Student: What is the target?

Tutor: It is a T9SS type A sorting domain-containing protein from Phaeodactylibacter sp., possibly just one domain of it. The site includes the strand from His2 to Trp7, the loop residue Ala8, and the stretch from Trp62 to Lys69. All structures and outcomes here are computational predictions, and none comes from an assay.

Student: The target sequence is: RHLTVAWAGAVPTGTGHFTLSNMQGQAVWSVTKPSAPEVPLQLPELLPGVYALRVEVEGQIWVERVVIK

The starting binder, a nanobody numbered sequentially along its chain, is: QVQLQESGGGLVQAGGSLRLSCAASGRTSSINMMGWFRKAPGKEREFVAAITTRTGRTYYADSVKGRFAFSRDNAKNTVYLQMNSLKPEDTAVYYCVAHTSNMAIINDDDSYDYWGQGTQVTVSS

In the binder's CDR3 loop, Asp109 only grazes target Lys69. With glutamate in its place, is the variant expected to keep, gain or lose binding?

Tutor: Likely to keep it. The longer side chain forms a salt bridge with Lys69, but with no clear benefit, so the starting design remains the current lead.

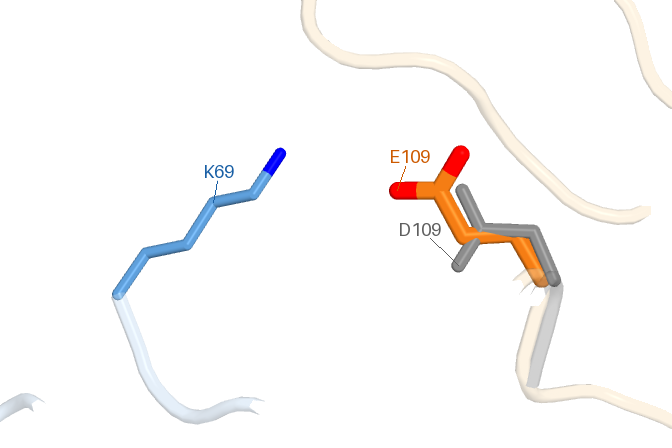
Glutamate in place of Asp109 beside Lys69, with the old side chain gray, the new one orange and the target blue. In every panel, a dashed line is a polar contact in that particular model; the text counts only contacts that most of the models share.

Student: Binder Tyr59, in CDR2, rests against target Ala6 and Glu38. Would you expect histidine there to help engagement?

Tutor: No, predicted engagement seems unaffected. Histidine hydrogen-bonds to Glu38 and leaves Ala6, which binder Ile106 now touches. The trade appears even, and the current lead stands.

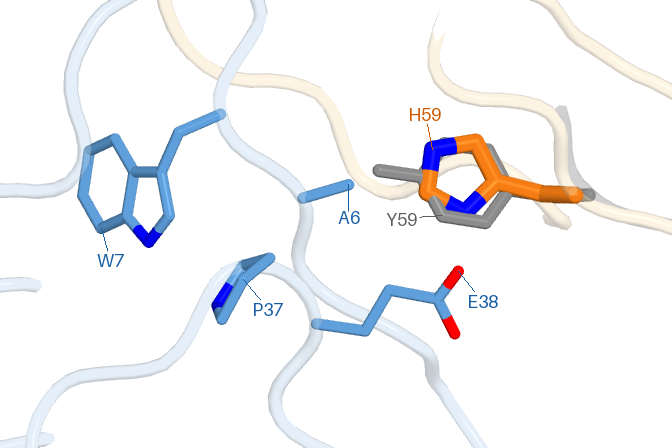
Histidine in place of Tyr59, with target Ala6, Trp7, Pro37 and Glu38.

Student: In CDR3, Met103 nestles among target Val5, Trp7, Val55, Trp62 and Glu64, while Ile106 pairs backbones with Thr4. With phenylalanine in place of Met103 and glutamine in place of Ile106, is binding stronger or weaker?

Tutor: Weaker, as modelled. Phenylalanine adds target Leu53 and glutamine bonds to Glu38, but binder Asn32 and Thr55 lose hold of target Ala8. The rigid ring may shift the fit, though either substitution could be responsible.

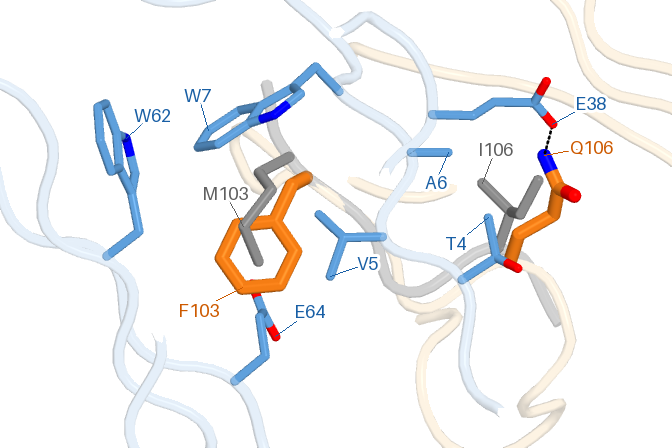
Phenylalanine at 103 and glutamine at 106, with target Thr4 to Trp7, Glu38, Trp62 and Glu64.

Student: Binder Arg57, in CDR2, bonds to target Trp7's backbone and touches Pro37. Ile105 lies against target Leu3, Leu53 and Glu64. What is expected with serine in place of Arg57 and glutamine in place of Ile105?

Tutor: Likely to lose a great deal of binding. Serine makes no lasting contact, and glutamine keeps only the leucines. A polar amide probably suits that greasy patch poorly, but the two effects cannot be separated.

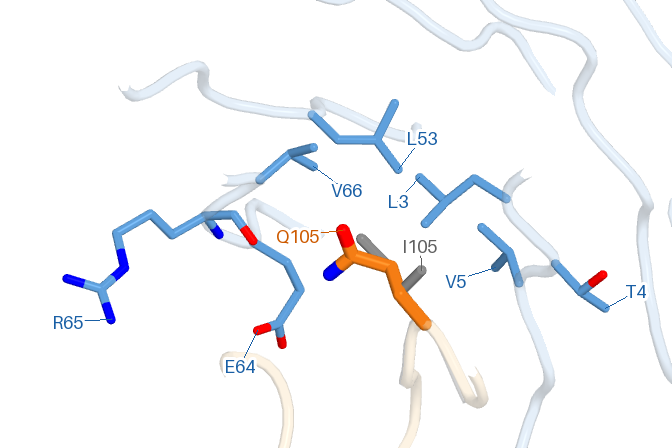
Glutamine in place of Ile105, with target Leu3 to Val5, Leu53 and Glu64 to Val66.

Student: Binder Met33, in CDR1, touches target Ala8, and Asp109 grazes Lys69. Would phenylalanine in place of Met33, together with glutamate in place of Asp109, help?

Tutor: Yes, the predictions say it should, and this variant becomes the current lead. The ring covers Ala6, Trp7 and Ala8, and glutamate bridges to Lys69. Since glutamate alone made little difference, the broader nonpolar contact probably drives the gain.

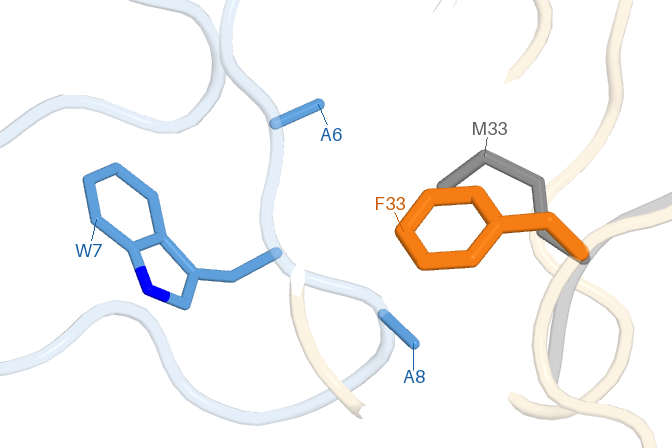
Phenylalanine in place of Met33, with target Ala6, Trp7 and Ala8.

Student: Binder Asn107 hydrogen-bonds to the backbone of target His2 and Thr4 and leans on Leu3. Is binding stronger or weaker with serine there?

Tutor: Predicted to be weaker. Serine retains only the Thr4 bond, and seems too short to span this part of the strand.

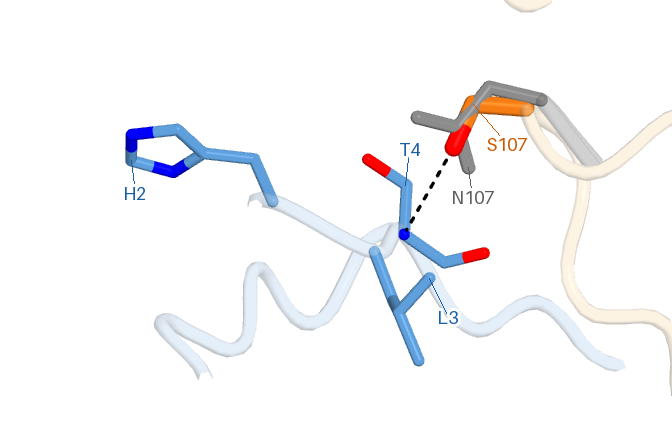
Serine in place of Asn107, with target His2, Leu3 and Thr4.

Student: In the current lead, Arg57 bonds to the target backbone from Trp7 to Gly9, and Asn107 still holds His2 and Thr4. What is expected with glutamate in place of each?

Tutor: Likely to lose binding. Glu57 finds no stable partner, while Glu107 contacts Leu3 and Thr4 but misses His2. A carboxylate cannot donate hydrogen bonds to backbone carbonyls, which could matter at either position.

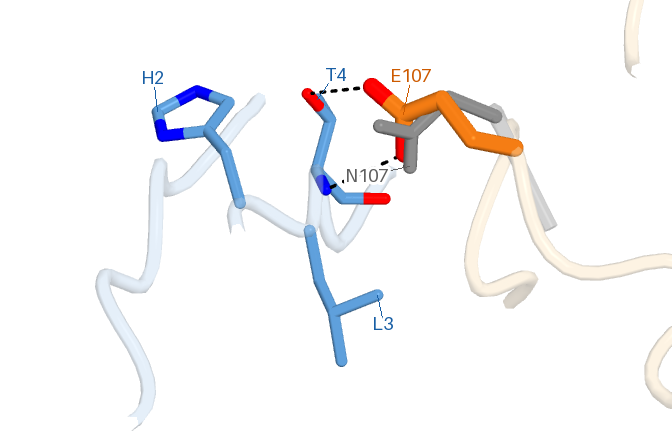
Glutamate in place of Asn107, with target His2, Leu3 and Thr4.

Student: Binder Ala104 pairs its backbone with target Ala6. Would you expect tryptophan in its place to help?

Tutor: No, it should hinder engagement severely. The pairing survives and the ring reaches target Glu64, but binder His99 and Ile105 both lose that residue. The bulk probably crowds its neighbors aside.

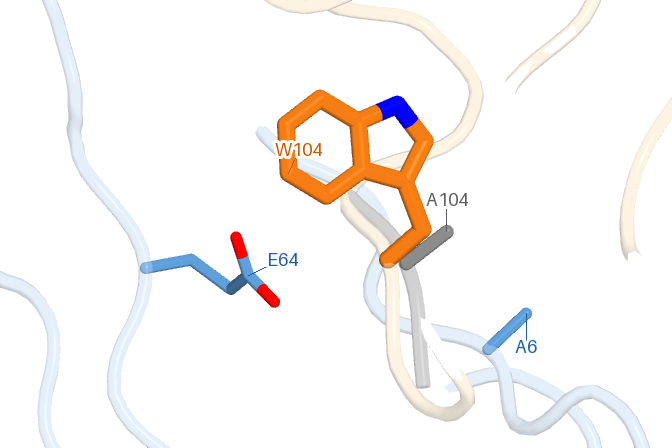
Tryptophan in place of Ala104, with target Ala6 and Glu64.

Student: Binder Phe33 covers target Ala6, Trp7 and Ala8. With tyrosine in its place, is binding stronger or weaker?

Tutor: Weaker, by prediction. Tyrosine hydrogen-bonds to the backbone of Ala6 and Ala8, but packs against Ala8 alone. In this setting, the new bonds may not repay the lost packing.

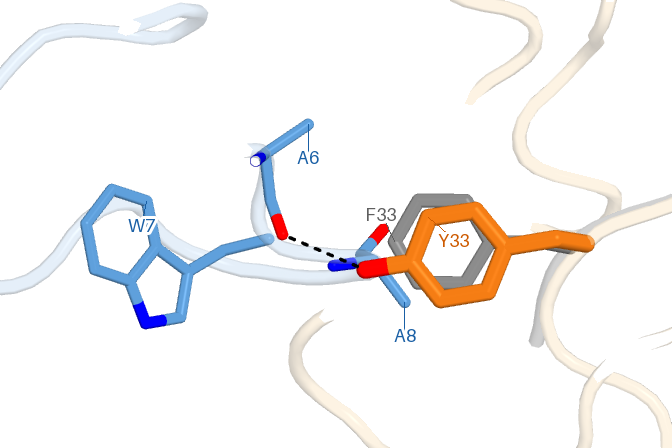
Tyrosine in place of Phe33, with target Ala6, Trp7 and Ala8.

Student: Binder Ile106 lies on target Thr4 and shares backbone hydrogen bonding with it. Is a proline variant expected to keep, gain or lose binding?

Tutor: Likely to lose it. Proline touches Ala6, but the Thr4 pairing disappears and neighboring Ile105 slips off target Leu53 and Glu64. Lacking a backbone NH, proline probably interrupts the strand pairing.

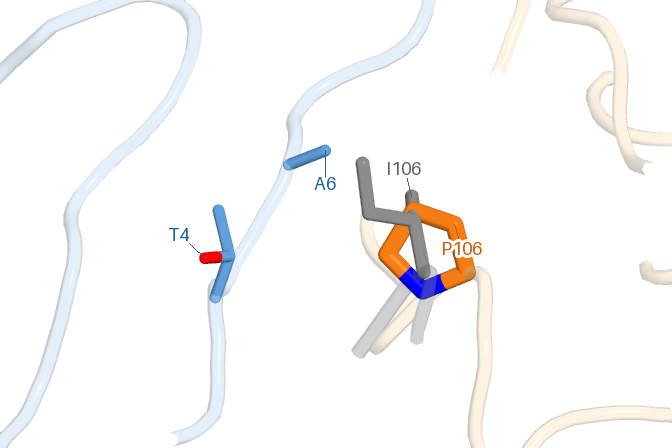
Proline in place of Ile106, with target Thr4 and Ala6.

Student: Binder Asp108 forms a salt bridge with target Arg1. Would asparagine in its place help?

Tutor: Yes, it should help, and this is now the current lead. In the model, the bridge gives way to a hydrogen bond with target Arg65's backbone, and binder Asp110 gains one with Val67's. A neutral amide may settle against this strand more easily than a charge.

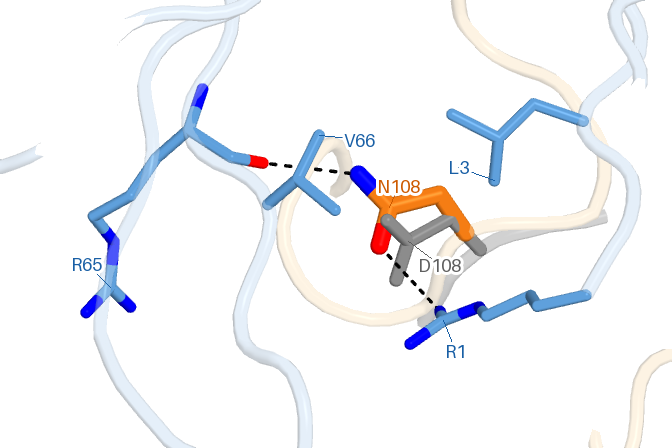
Asparagine in place of Asp108, with target Arg1, Leu3, Arg65 and Val66.

Student: Binder His99 hydrogen-bonds to target Glu64, while Asn102 bonds to Trp62 and pairs backbones with Ala8. With lysine in place of His99 and phenylalanine in place of Asn102, is binding stronger or weaker?

Tutor: Neither; it is computed to be about equal, so the current lead stays. Lysine makes a salt bridge with Glu64, and phenylalanine keeps the Ala8 pairing but drops the Trp62 bond. These may offset each other, or both may matter little.

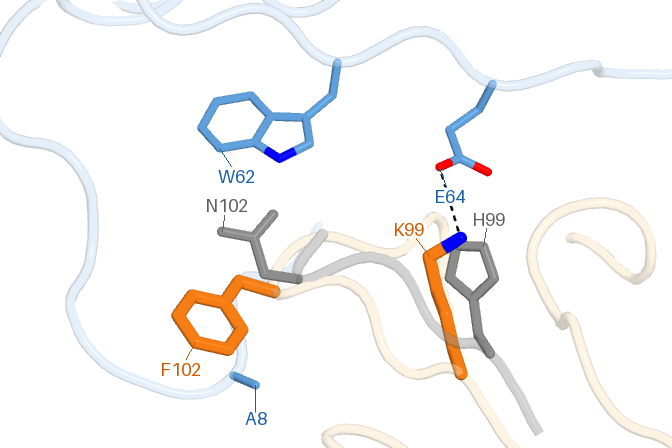
Lysine at 99 and phenylalanine at 102, with target Ala8, Trp62 and Glu64.

Student: Binder Asp110 now has a salt bridge to target Arg65, and both touches and bonds to Val67. What is expected with glycine in its place?

Tutor: Likely to gain binding, making this the current lead. Glycine hardly meets the target, but binder Asn108 now rests on Leu3 and Val66 and moves its backbone partner from Arg65 to Val67. Extra room or flexibility probably lets the loop reseat.

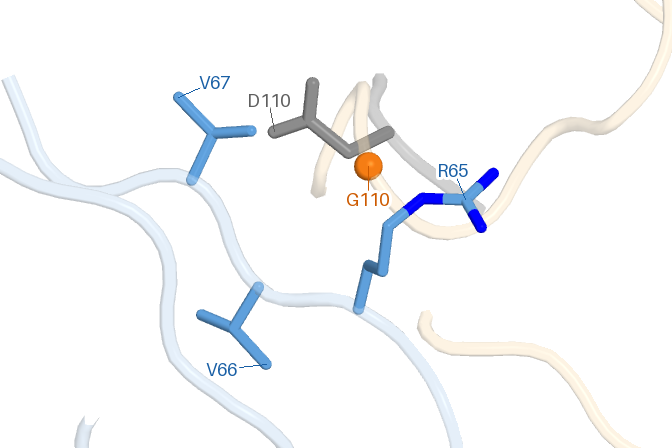
Glycine in place of Asp110, with target Arg65, Val66 and Val67.

Student: Binder Asn107 still bonds to target His2 and Thr4 and touches Leu3. Would you expect proline there to help?

Tutor: No, it should hinder engagement. Proline keeps only the Leu3 contact, which binder Asn108 loses. Every replacement tried at 107 forfeits the His2 bond, suggesting that asparagine's reach and hydrogen donors matter.

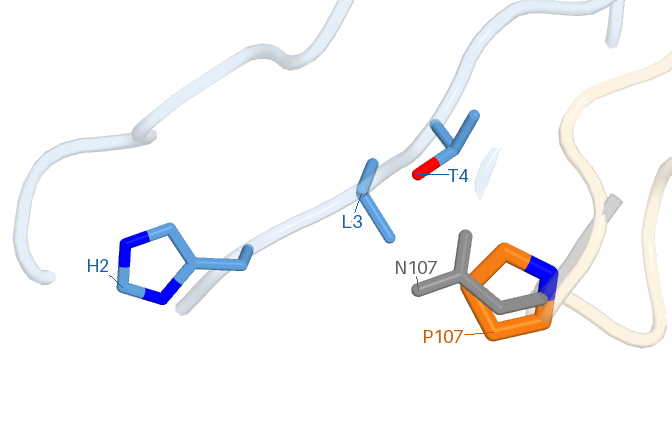
Proline in place of Asn107, with target His2, Leu3 and Thr4.

Student: In the current lead, Arg57 merely brushes target Pro37 and Glu38. Is binding stronger or weaker with asparagine there?

Tutor: Neither; the prediction is about equal, and the current lead stays. Asparagine makes no persistent contact, but arginine apparently has little to lose here.

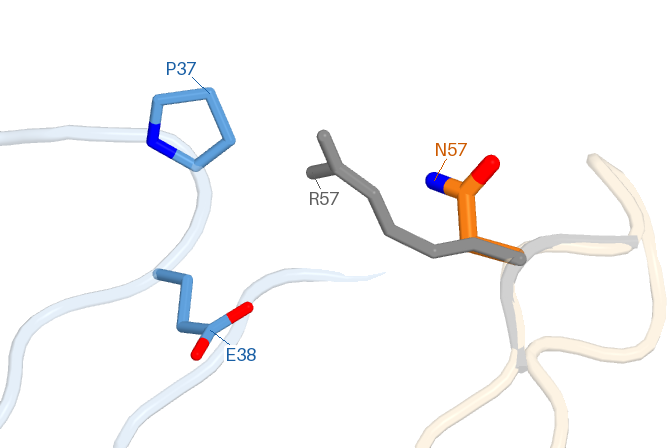
Asparagine in place of Arg57, with target Pro37 and Glu38.

Student: Binder Phe33 still covers target Ala6 to Ala8. What is expected from tyrosine in its place in this newer lead?

Tutor: Likely to keep its binding, without displacing the current lead. Tyrosine makes the same exchange of packing for backbone hydrogen bonds as before. The contacts do not explain why the earlier penalty is absent.

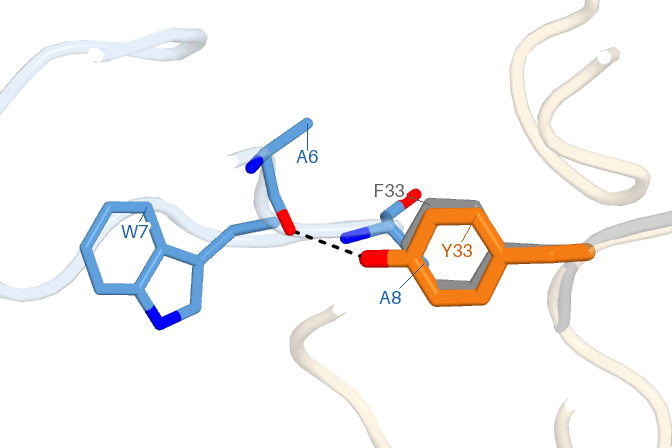
Tyrosine in place of Phe33 in the newer lead, with target Ala6, Trp7 and Ala8.

Student: Would tyrosine in place of Arg57, which only skims target Pro37 and Glu38, help engagement?

Tutor: No, modelled engagement seems unaffected, so arginine stays. The ring finds no regular partner either, suggesting that this position now lies at the margin of the interface.

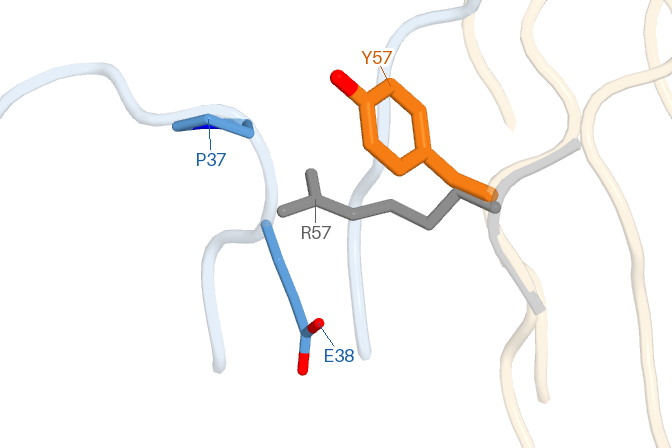
Tyrosine in place of Arg57, with target Pro37 and Glu38.

Student: Binder Ile105 sits on target Leu3, Leu53 and Glu64, and Gly110 scarcely reaches Arg65 and Val67. With glutamate in place of Ile105 and phenylalanine in place of Gly110, is binding stronger or weaker?

Tutor: Predicted to be far weaker. Glutamate loses Leu3 and puts a negative charge against Leu53 and Glu64. Phenylalanine takes up Val67, while binder Asn108 and Glu109 lose it. Charge mismatch and crowding are both plausible causes.

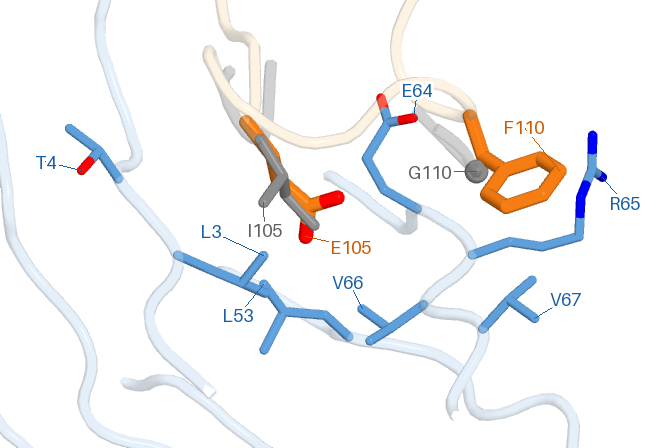
Glutamate at 105 and phenylalanine at 110, with target Leu3, Thr4, Leu53 and Glu64 to Val67.

Student: Which design is best overall?

Tutor: The one carrying Phe33, Asn108, Glu109 and Gly110. It is predicted to bind far better than the start, with a confidently modelled interface. Its sequence is: QVQLQESGGGLVQAGGSLRLSCAASGRTSSINFMGWFRKAPGKEREFVAAITTRTGRTYYADSVKGRFAFSRDNAKNTVYLQMNSLKPEDTAVYYCVAHTSNMAIINNEGSYDYWGQGTQVTVSS

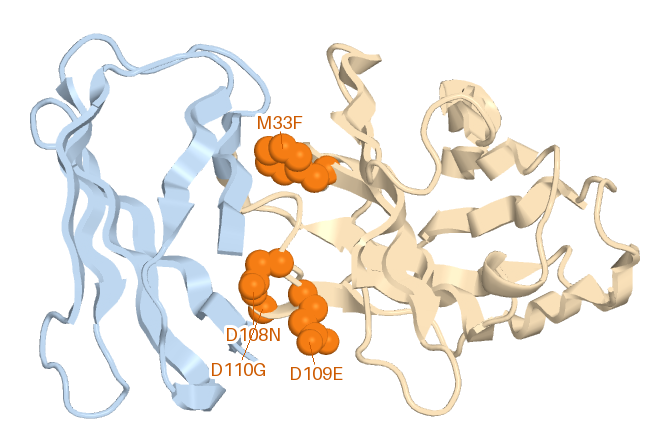
The final complex, with the target pale blue, the binder pale orange and side chains that differ from the start as orange spheres.

Student: What does this target want from a binder?

Tutor: The predictions favor a CDR3 that pairs like a strand, with binder positions 102, 104 and 106 bonding to the backbone of target Ala8, Ala6 and Thr4. Between them, nonpolar Met103 sits by target Trp7 and Trp62, and Ile105 by Leu3 and Leu53. Small Ala104 leaves room for His99 to reach target Glu64.

They also favor phenylalanine at 33 over target Ala6 to Ala8, asparagine at 107 for the His2 and Thr4 backbone, and neutral Asn108 with Gly110 beside target Val66 and Val67. Positions 57, 59 and 109 tolerate some variation, although 57 does so only where it has little contact.

They argue against bulk at 104 and proline at 106 or 107. Polar residues at 105 and a large ring at 110 also look risky, though these appear only in paired substitutions. Salt bridges seem to count for less here than close packing and backbone hydrogen bonds.